# Side-chain replacements in a minibinder against an actinomycete DUF732 protein

A tyrosine set in a glycine-rich loop marks the site addressed here on the target, a DUF732 domain-containing protein from Actinomycetes. The starting design is a helical minibinder of 73 residues.

Target sequence: MRRHATTVAVLLAAGLALAGCSNSSDTADAKPSPSKTVDKKETFLTAARAAGFKSWIEKPPSDDELADFPSEWCTALNEGHSVDWLFNEGGLYPYGTDWGTKKPEAYQLLVMGVKVYCPKHEGQVKEELRATGEY

Starting binder: SEYERIKEAFLEEQLAEARKFRGQPGASKEAKEEAYETLREKAVELKKKYGLSRKQLQELIREFWPRYRAEAA

Predicted structure:
Amino acid sequence: MRRHATTVAVLLAAGLALAGCSNSSDTADAKPSPSKTVDKKETFLTAARAAGFKSWIEKPPSDDELADFPSEWCTALNEGHSVDWLFNEGGLYPYGTDWGTKKPEAYQLLVMGVKVYCPKHEGQVKEELRATGEY
Amino acid sequence: SEYERIKEAFLEEQLAEARKFRGQPGASKEAKEEAYETLREKAVELKKKYGLSRKQLQELIREFWPRYRAEAA
Repeated sequence: MRRHATTVAVLLAAGLALAGCSNSSDTADAKPSPSKTVDKKETFLTAARAAGFKSWIEKPPSDDELADFPSEWCTALNEGHSVDWLFNEGGLYPYGTDWGTKKPEAYQLLVMGVKVYCPKHEGQVKEELRATGEY
Repeated sequence: SEYERIKEAFLEEQLAEARKFRGQPGASKEAKEEAYETLREKAVELKKKYGLSRKQLQELIREFWPRYRAEAA
């Protein structure tokens, strides 16, 4: 009688296929992850303030003034606009009533915002900025 | 409306500033960048003067450029 290998292999294979459902700690893995939307604003503001822009030493922007820019930049980039358009015709140069940026600072800030809010445009933005010779 | 009057005042003042740089053949890259920088500074000055929000300023800059190009044509 040549039956000794088949029975053991079938039971082990069936056990392995079904064990995934019965052995899990089902309630412990349901922890919600933080929303990327919540992380985007804080990630951008943290990076922007860590940059140490000299233009902000005496007159820094508020969080609200800064946080409005990245989504507007991304909207314009999604519509096919260039960085040059953003900062000139588009009216999206990063400044406010009592604060501003120098152009190298504005370029760094744009890259920070795009990297966090619309990373699919990061390559294009960096290429355009390198072509200016000022990034 | 009051906002419409403010818009026309902004556009008149911004156009007047832009005309100072117009028609200089052979302007260097540096001269063009200085002109753009001056126009941005003027726009911020006018934002403060007229109490404009950031979105109102953005809208007016987007209205300014087509008008300036139409004059230059």

Every structure and every effect on binding described here is predicted by computation, not measured.

Binder helix 2 lies along target Asn88, Tyr93, Thr97 and the loop tyrosine, Tyr95. Helix 3 runs from target Phe69 and Glu72 across Trp85 and the loop segment from Asn88 to Leu92. All replacements are in the binder, and each mutant is made from and compared with the template, the best design up to that point.

## The loop around target Tyr95

Leu57 to Lys is predicted to be deleterious. In helix 3, leucine and lysine alike only graze target Tyr95, so the contacts do not explain the loss. A charged group may be costly at a position that suits a hydrocarbon side chain.

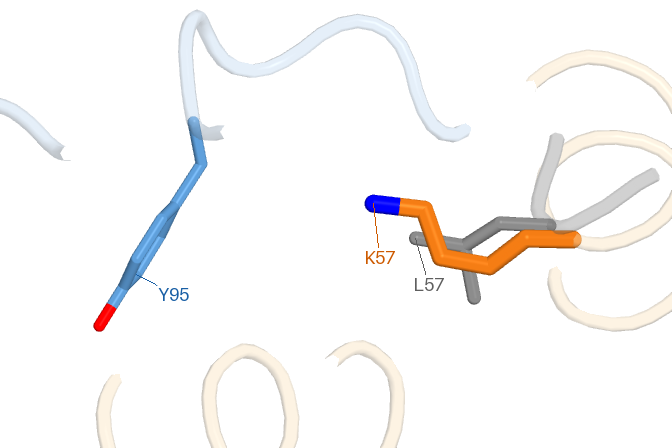
Leu57 to Lys beside target Tyr95, with the old side chain in gray, the new one in orange and the target in blue. In every panel, a dashed line is a polar contact in that particular model; the text follows the consensus of the predictions, so the two can differ.

Arg40 to Tyr is expected to reduce affinity. The arginine, in helix 2, hydrogen-bonds to target Asn88 and lies against Tyr93 and Tyr95. Tyrosine keeps the aromatic packing and adds contact with target Gly91, but exchanges the Asn88 bond for bonds to the backbone of Gly91, Leu92 and Tyr93. Binder Gln58 and Ile61 also gain packing, yet the added contacts apparently do not make up for the arginine.

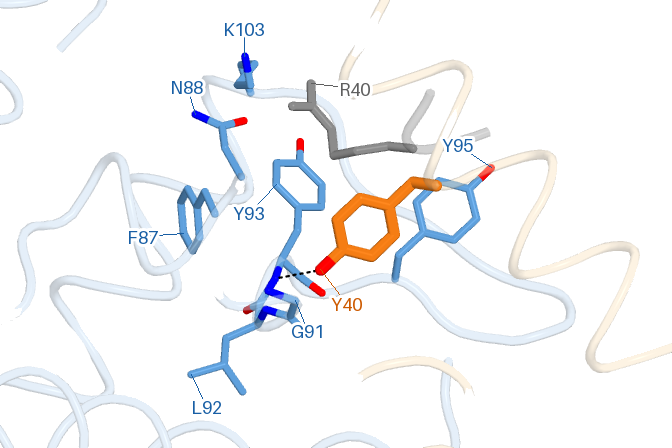
Arg40 to Tyr among target Asn88, Gly91, Leu92, Tyr93 and Tyr95.

## Helix 3 and target Glu72

When Ala43 to Gly, Gln58 to Asn and Arg62 to Tyr are combined, predicted affinity falls sharply. In the template, Ala43 grazes target Tyr95, Gln58 hydrogen-bonds to target Glu72 and rests on Leu92, and Arg62 lies on target Trp85 and Gly90 while bonding to the Gly90 backbone. The mutant cannot be placed reliably on the target, so its contacts are unknown and no single replacement can be blamed.

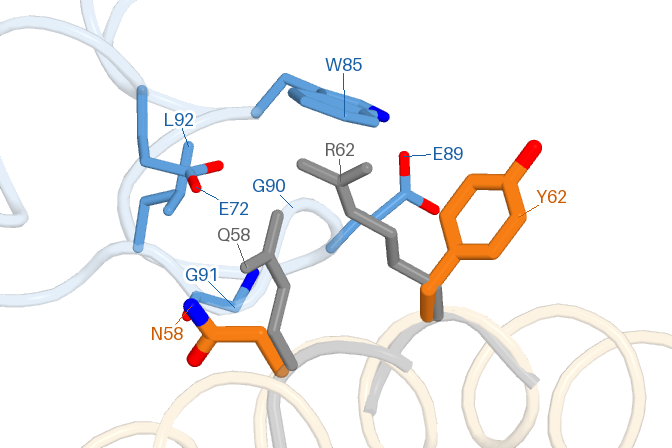
Arg62 to Tyr and Gln58 to Asn, laid onto the template's pose, with target Glu72, Trp85, Gly90 and Leu92.

The mutant carrying Arg54 to Lys, Leu57 to Tyr and Arg62 to Lys is much less likely to bind, by the model. Lys54 keeps the salt bridge to target Glu72 but loses the packing on Phe69, and Lys62 stays against target Trp85 and Gly90 without the backbone hydrogen bond. Tyr57 brushes target Gly91 instead of Tyr95, and binder Lys55 loses its salt bridge to target Glu72. Lysine preserves charge but lacks arginine's flat guanidinium group, which may matter here, although the effects cannot be separated.

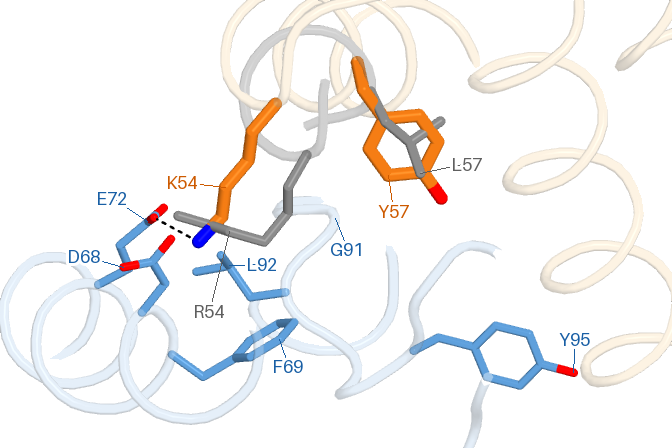
Arg54 to Lys and Leu57 to Tyr with target Phe69, Glu72, Gly91 and Tyr95.

## The target loop from Asn88 to Thr97

Together, Val44 to Thr, Lys55 to Asn and Arg69 to Asp are predicted to be strongly deleterious. Val44, in helix 2, sits against target Tyr95 and Thr97, whereas the more polar threonine hardly reaches Tyr95. In helix 3, Asn55 gives up the salt bridge to target Glu72, and Asp69 the one to target Glu89. Neighbouring contacts also rearrange, and binder Glu33 comes near the like charge of target Asp84. Lost packing and poorer charge pairing could both contribute.

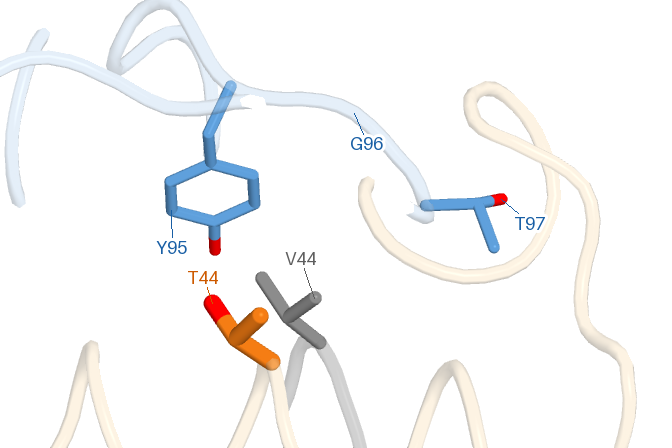
Val44 to Thr beside target Tyr95, Gly96 and Thr97.

Ile61 to Phe is expected to reduce affinity greatly. The isoleucine, in helix 3, rests on target Gly91, and phenylalanine keeps that contact while extending to Asn88. Because glycine has no side chain, this position lies directly over the loop's backbone, where a rigid ring is probably too bulky.

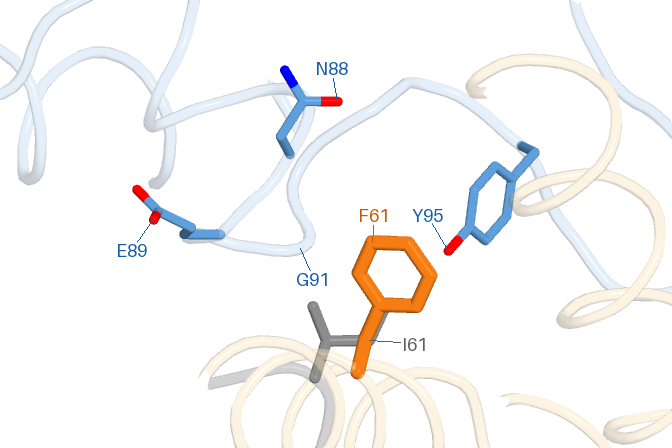
Ile61 to Phe with target Asn88, Glu89, Gly91 and Tyr95.

Arg69 to Met is predicted to be neutral. The arginine, near the end of helix 3, forms a salt bridge with target Glu89, which methionine only skims. The bridge seems to contribute little, as is common for ion pairs exposed to water. The starting design remains the template.

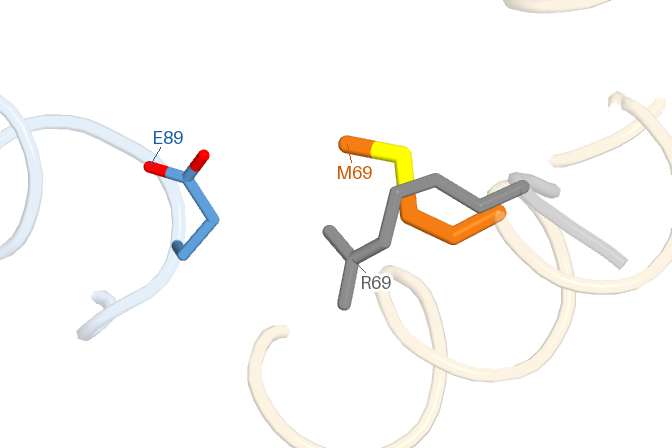
Arg69 to Met beside target Glu89.

With Arg40 to Gln, predicted affinity falls steeply. Glutamine still lies against target Tyr93 and Tyr95 but makes no hydrogen bond to Asn88. Both glutamine and tyrosine lose this bond and the positive charge, which suggests that packing on the aromatic rings is not enough at position 40.

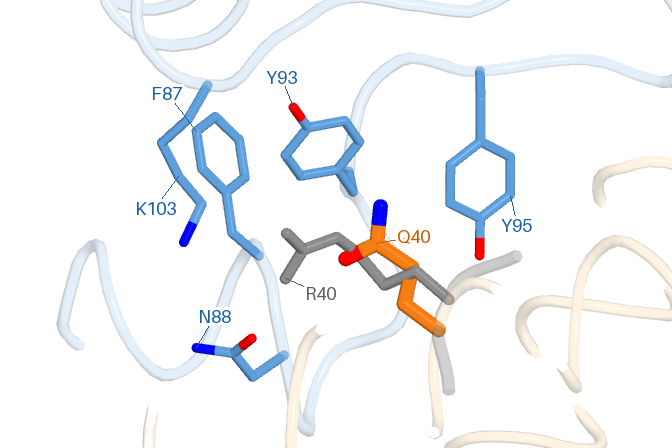
Arg40 to Gln with target Asn88, Tyr93 and Tyr95.

Gln58 to Val is predicted to be beneficial. Valine gives up the hydrogen bond to target Glu72 and retains the contact with Leu92. A compact hydrophobic side chain plausibly suits that leucine better, while the bond made by a flexible glutamine may scarcely repay the cost of shedding water. This mutant becomes the template.

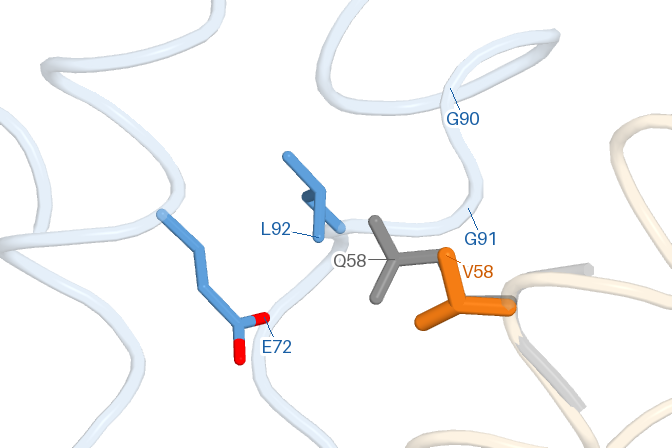
Gln58 to Val with target Glu72, Gly90, Gly91 and Leu92.

Ala43 to Ile makes the design far less likely to bind, by the model. Either side chain makes only marginal contact with target Tyr95, but with isoleucine the binder shifts on the target. The branched side chain probably does not fit in the alanine's space. Binder Arg40 is no longer close to the like charge of target Lys103, a relief that evidently does not compensate.

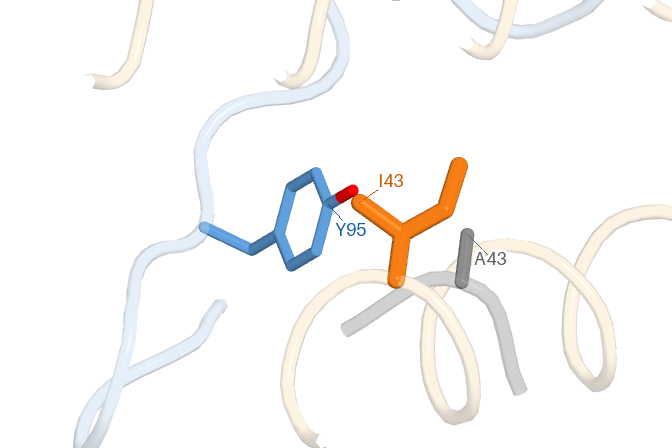
Ala43 to Ile beside target Tyr95.

Combining Lys29 to Tyr, Ile61 to Phe and Arg69 to Trp is expected to reduce affinity severely. Position 29 loses its light touch on target Thr132, Phe61 stays on target Gly91, and Trp69 merely brushes target Glu89 in place of the salt bridge. Binder Arg40 also loses its hydrogen bond to target Asn88. Phe61 alone is predicted to be very costly in the starting design and may account for much of this result, but the other replacements could add to it.

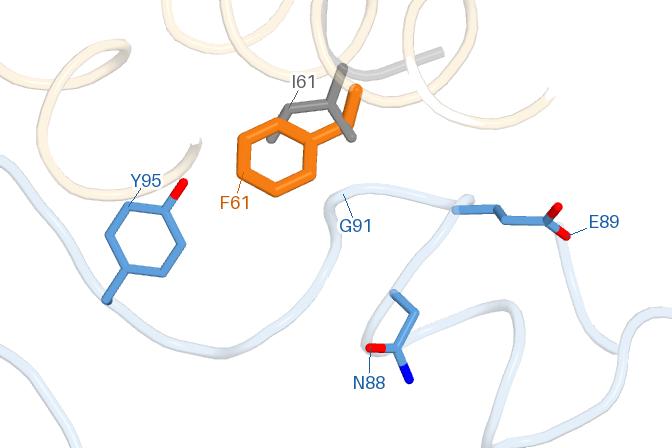
Ile61 to Phe among target Asn88, Glu89, Gly91 and Tyr95.

Arg69 to Lys leaves predicted affinity essentially unchanged. Lysine preserves the salt bridge to target Glu89. Since methionine is also tolerated without that bridge, the position appears not to need a positive charge. The template keeps its arginine.

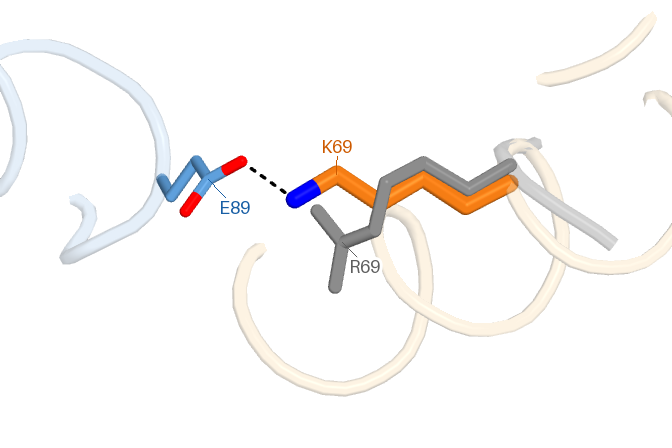
Arg69 to Lys beside target Glu89.

When Glu8 to Arg, Ala18 to Gly and Val44 to Leu are combined, predicted affinity rises. Positions 8 and 18, in helix 1, make no lasting contact with the target before or after. Leu44 keeps valine's packing on target Tyr95 and Thr97 and also covers Gly96. Binder Arg40 gains a hydrogen bond to the backbone of target Phe87, bonds through its own backbone to target Tyr95 and no longer lies close to target Lys103, while binder Lys48 loses a salt bridge to target Asp98. Leucine's longer reach is a plausible cause, but it is not tested alone. All three replacements enter the template.

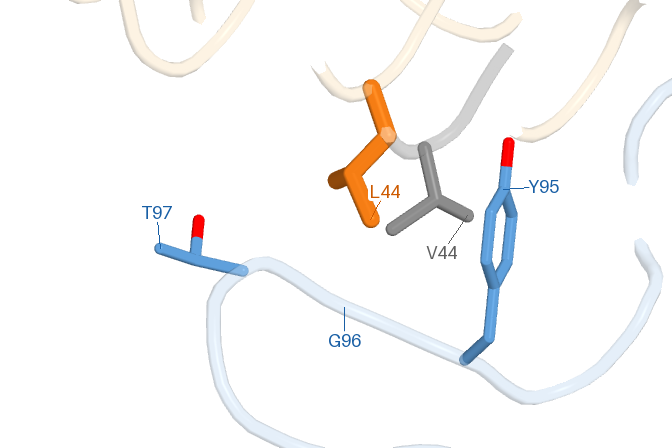
Val44 to Leu beside target Tyr95, Gly96 and Thr97.

The combination of Tyr36 to Gly, Leu44 to Gln and Arg62 to Tyr is predicted to be highly deleterious. Glycine removes a ring that lies on target Asn88 and Glu89, and it may also loosen helix 2. Gln44 stays on target Tyr95 and Gly96 but leaves Thr97. Tyr62 keeps the packing on target Trp85 and Gly90 and adds Glu89, but lacks the bond to the Gly90 backbone. Elsewhere, binder Val58 parts from target Leu92, and binder Trp65 gains contact with target Asn88. The share of each replacement is unresolved.

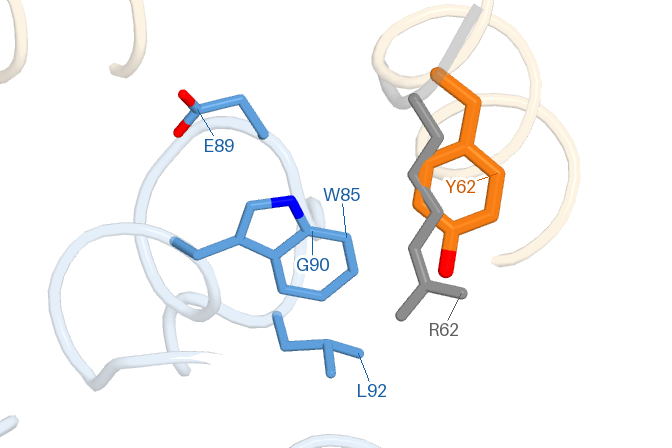
Arg62 to Tyr with target Trp85, Glu89, Gly90 and Leu92.

## The charged flanks of the site

Glu33 to Lys is expected to reduce affinity. The glutamate, in helix 2, pairs with target Lys103, whereas lysine pairs with target Glu134. Binder Leu57, which lies against target Tyr95 in this template, also loses that contact. The salt bridges appear not to be interchangeable, perhaps because the pairing with target Lys103 better supports the fit along the loop.

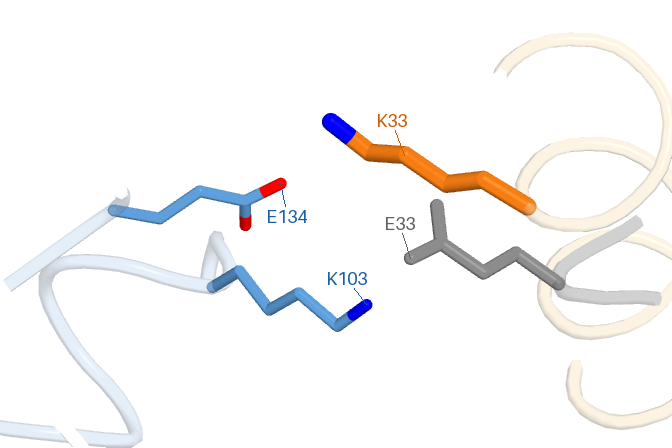
Glu33 to Lys with target Lys103 and Glu134.

With Arg54 to Ala, the design is much less likely to bind, by the model. The arginine, early in helix 3, lies against target Phe69 and forms a salt bridge with Glu72, and the mutant has no dependable modelled position on the target. Alanine offers neither the reach nor the charge, so Arg54 probably anchors this end of the helix.

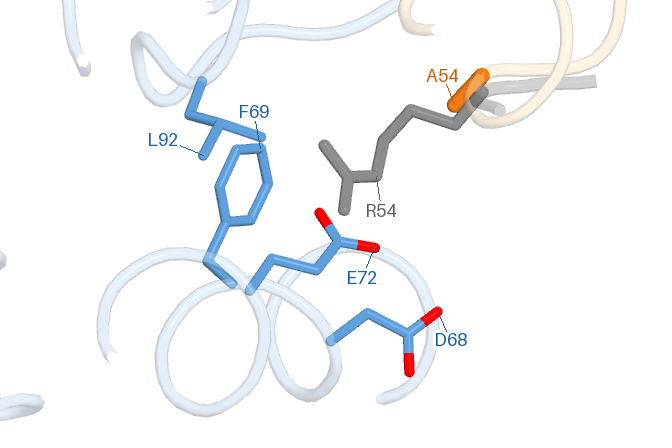
Arg54 to Ala, laid onto the template's pose, with target Asp68, Phe69, Glu72 and Leu92.

## The whole interface

The best design carries Gln58 to Val together with Glu8 to Arg, Ala18 to Gly and Val44 to Leu. It is predicted to be far more likely to bind than the starting design, and its interface is modelled with confidence.

Final binder: SEYERIKRAFLEEQLAEGRKFRGQPGASKEAKEEAYETLREKALELKKKYGLSRKQLVELIREFWPRYRAEAA

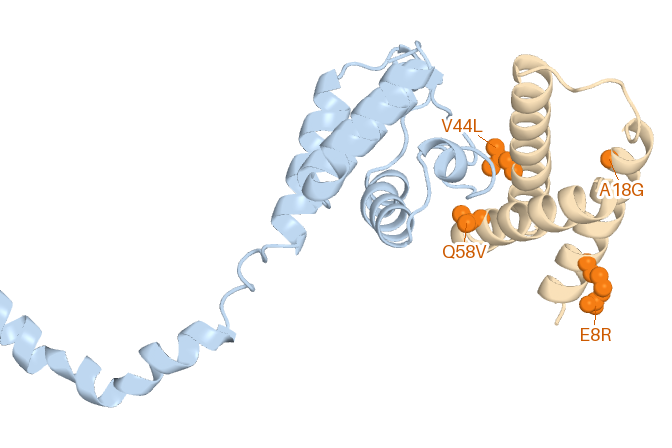
The final complex, with the target in pale blue, the binder in pale orange and the side chains that differ from the start as orange spheres.

The predictions favor arginine at binder positions 40 and 54, where it combines polar bonding with packing on aromatic rings. Arg40 engages target Phe87, Asn88, Tyr93 and Tyr95, and Arg54 engages target Phe69 and Glu72. They also favor glutamate over lysine at position 33, opposite target Lys103. Arg62 on target Trp85 and Gly90, and Tyr36 on target Asn88 and Glu89, seem worth keeping, although that evidence comes only from combined replacements.

Along the loop, the predictions favor aliphatic side chains of fitting size: valine at 58 against target Leu92, isoleucine at 61 over target Gly91, leucine at 57 beside target Tyr95 and, less certainly, leucine at 44 across target Tyr95 to Thr97. Binder position 69 accepts arginine, lysine or methionine. The predictions disfavor added bulk at Ala43, an aromatic ring at 61, a positive charge at 33 or 57, and the loss of Arg40 or Arg54.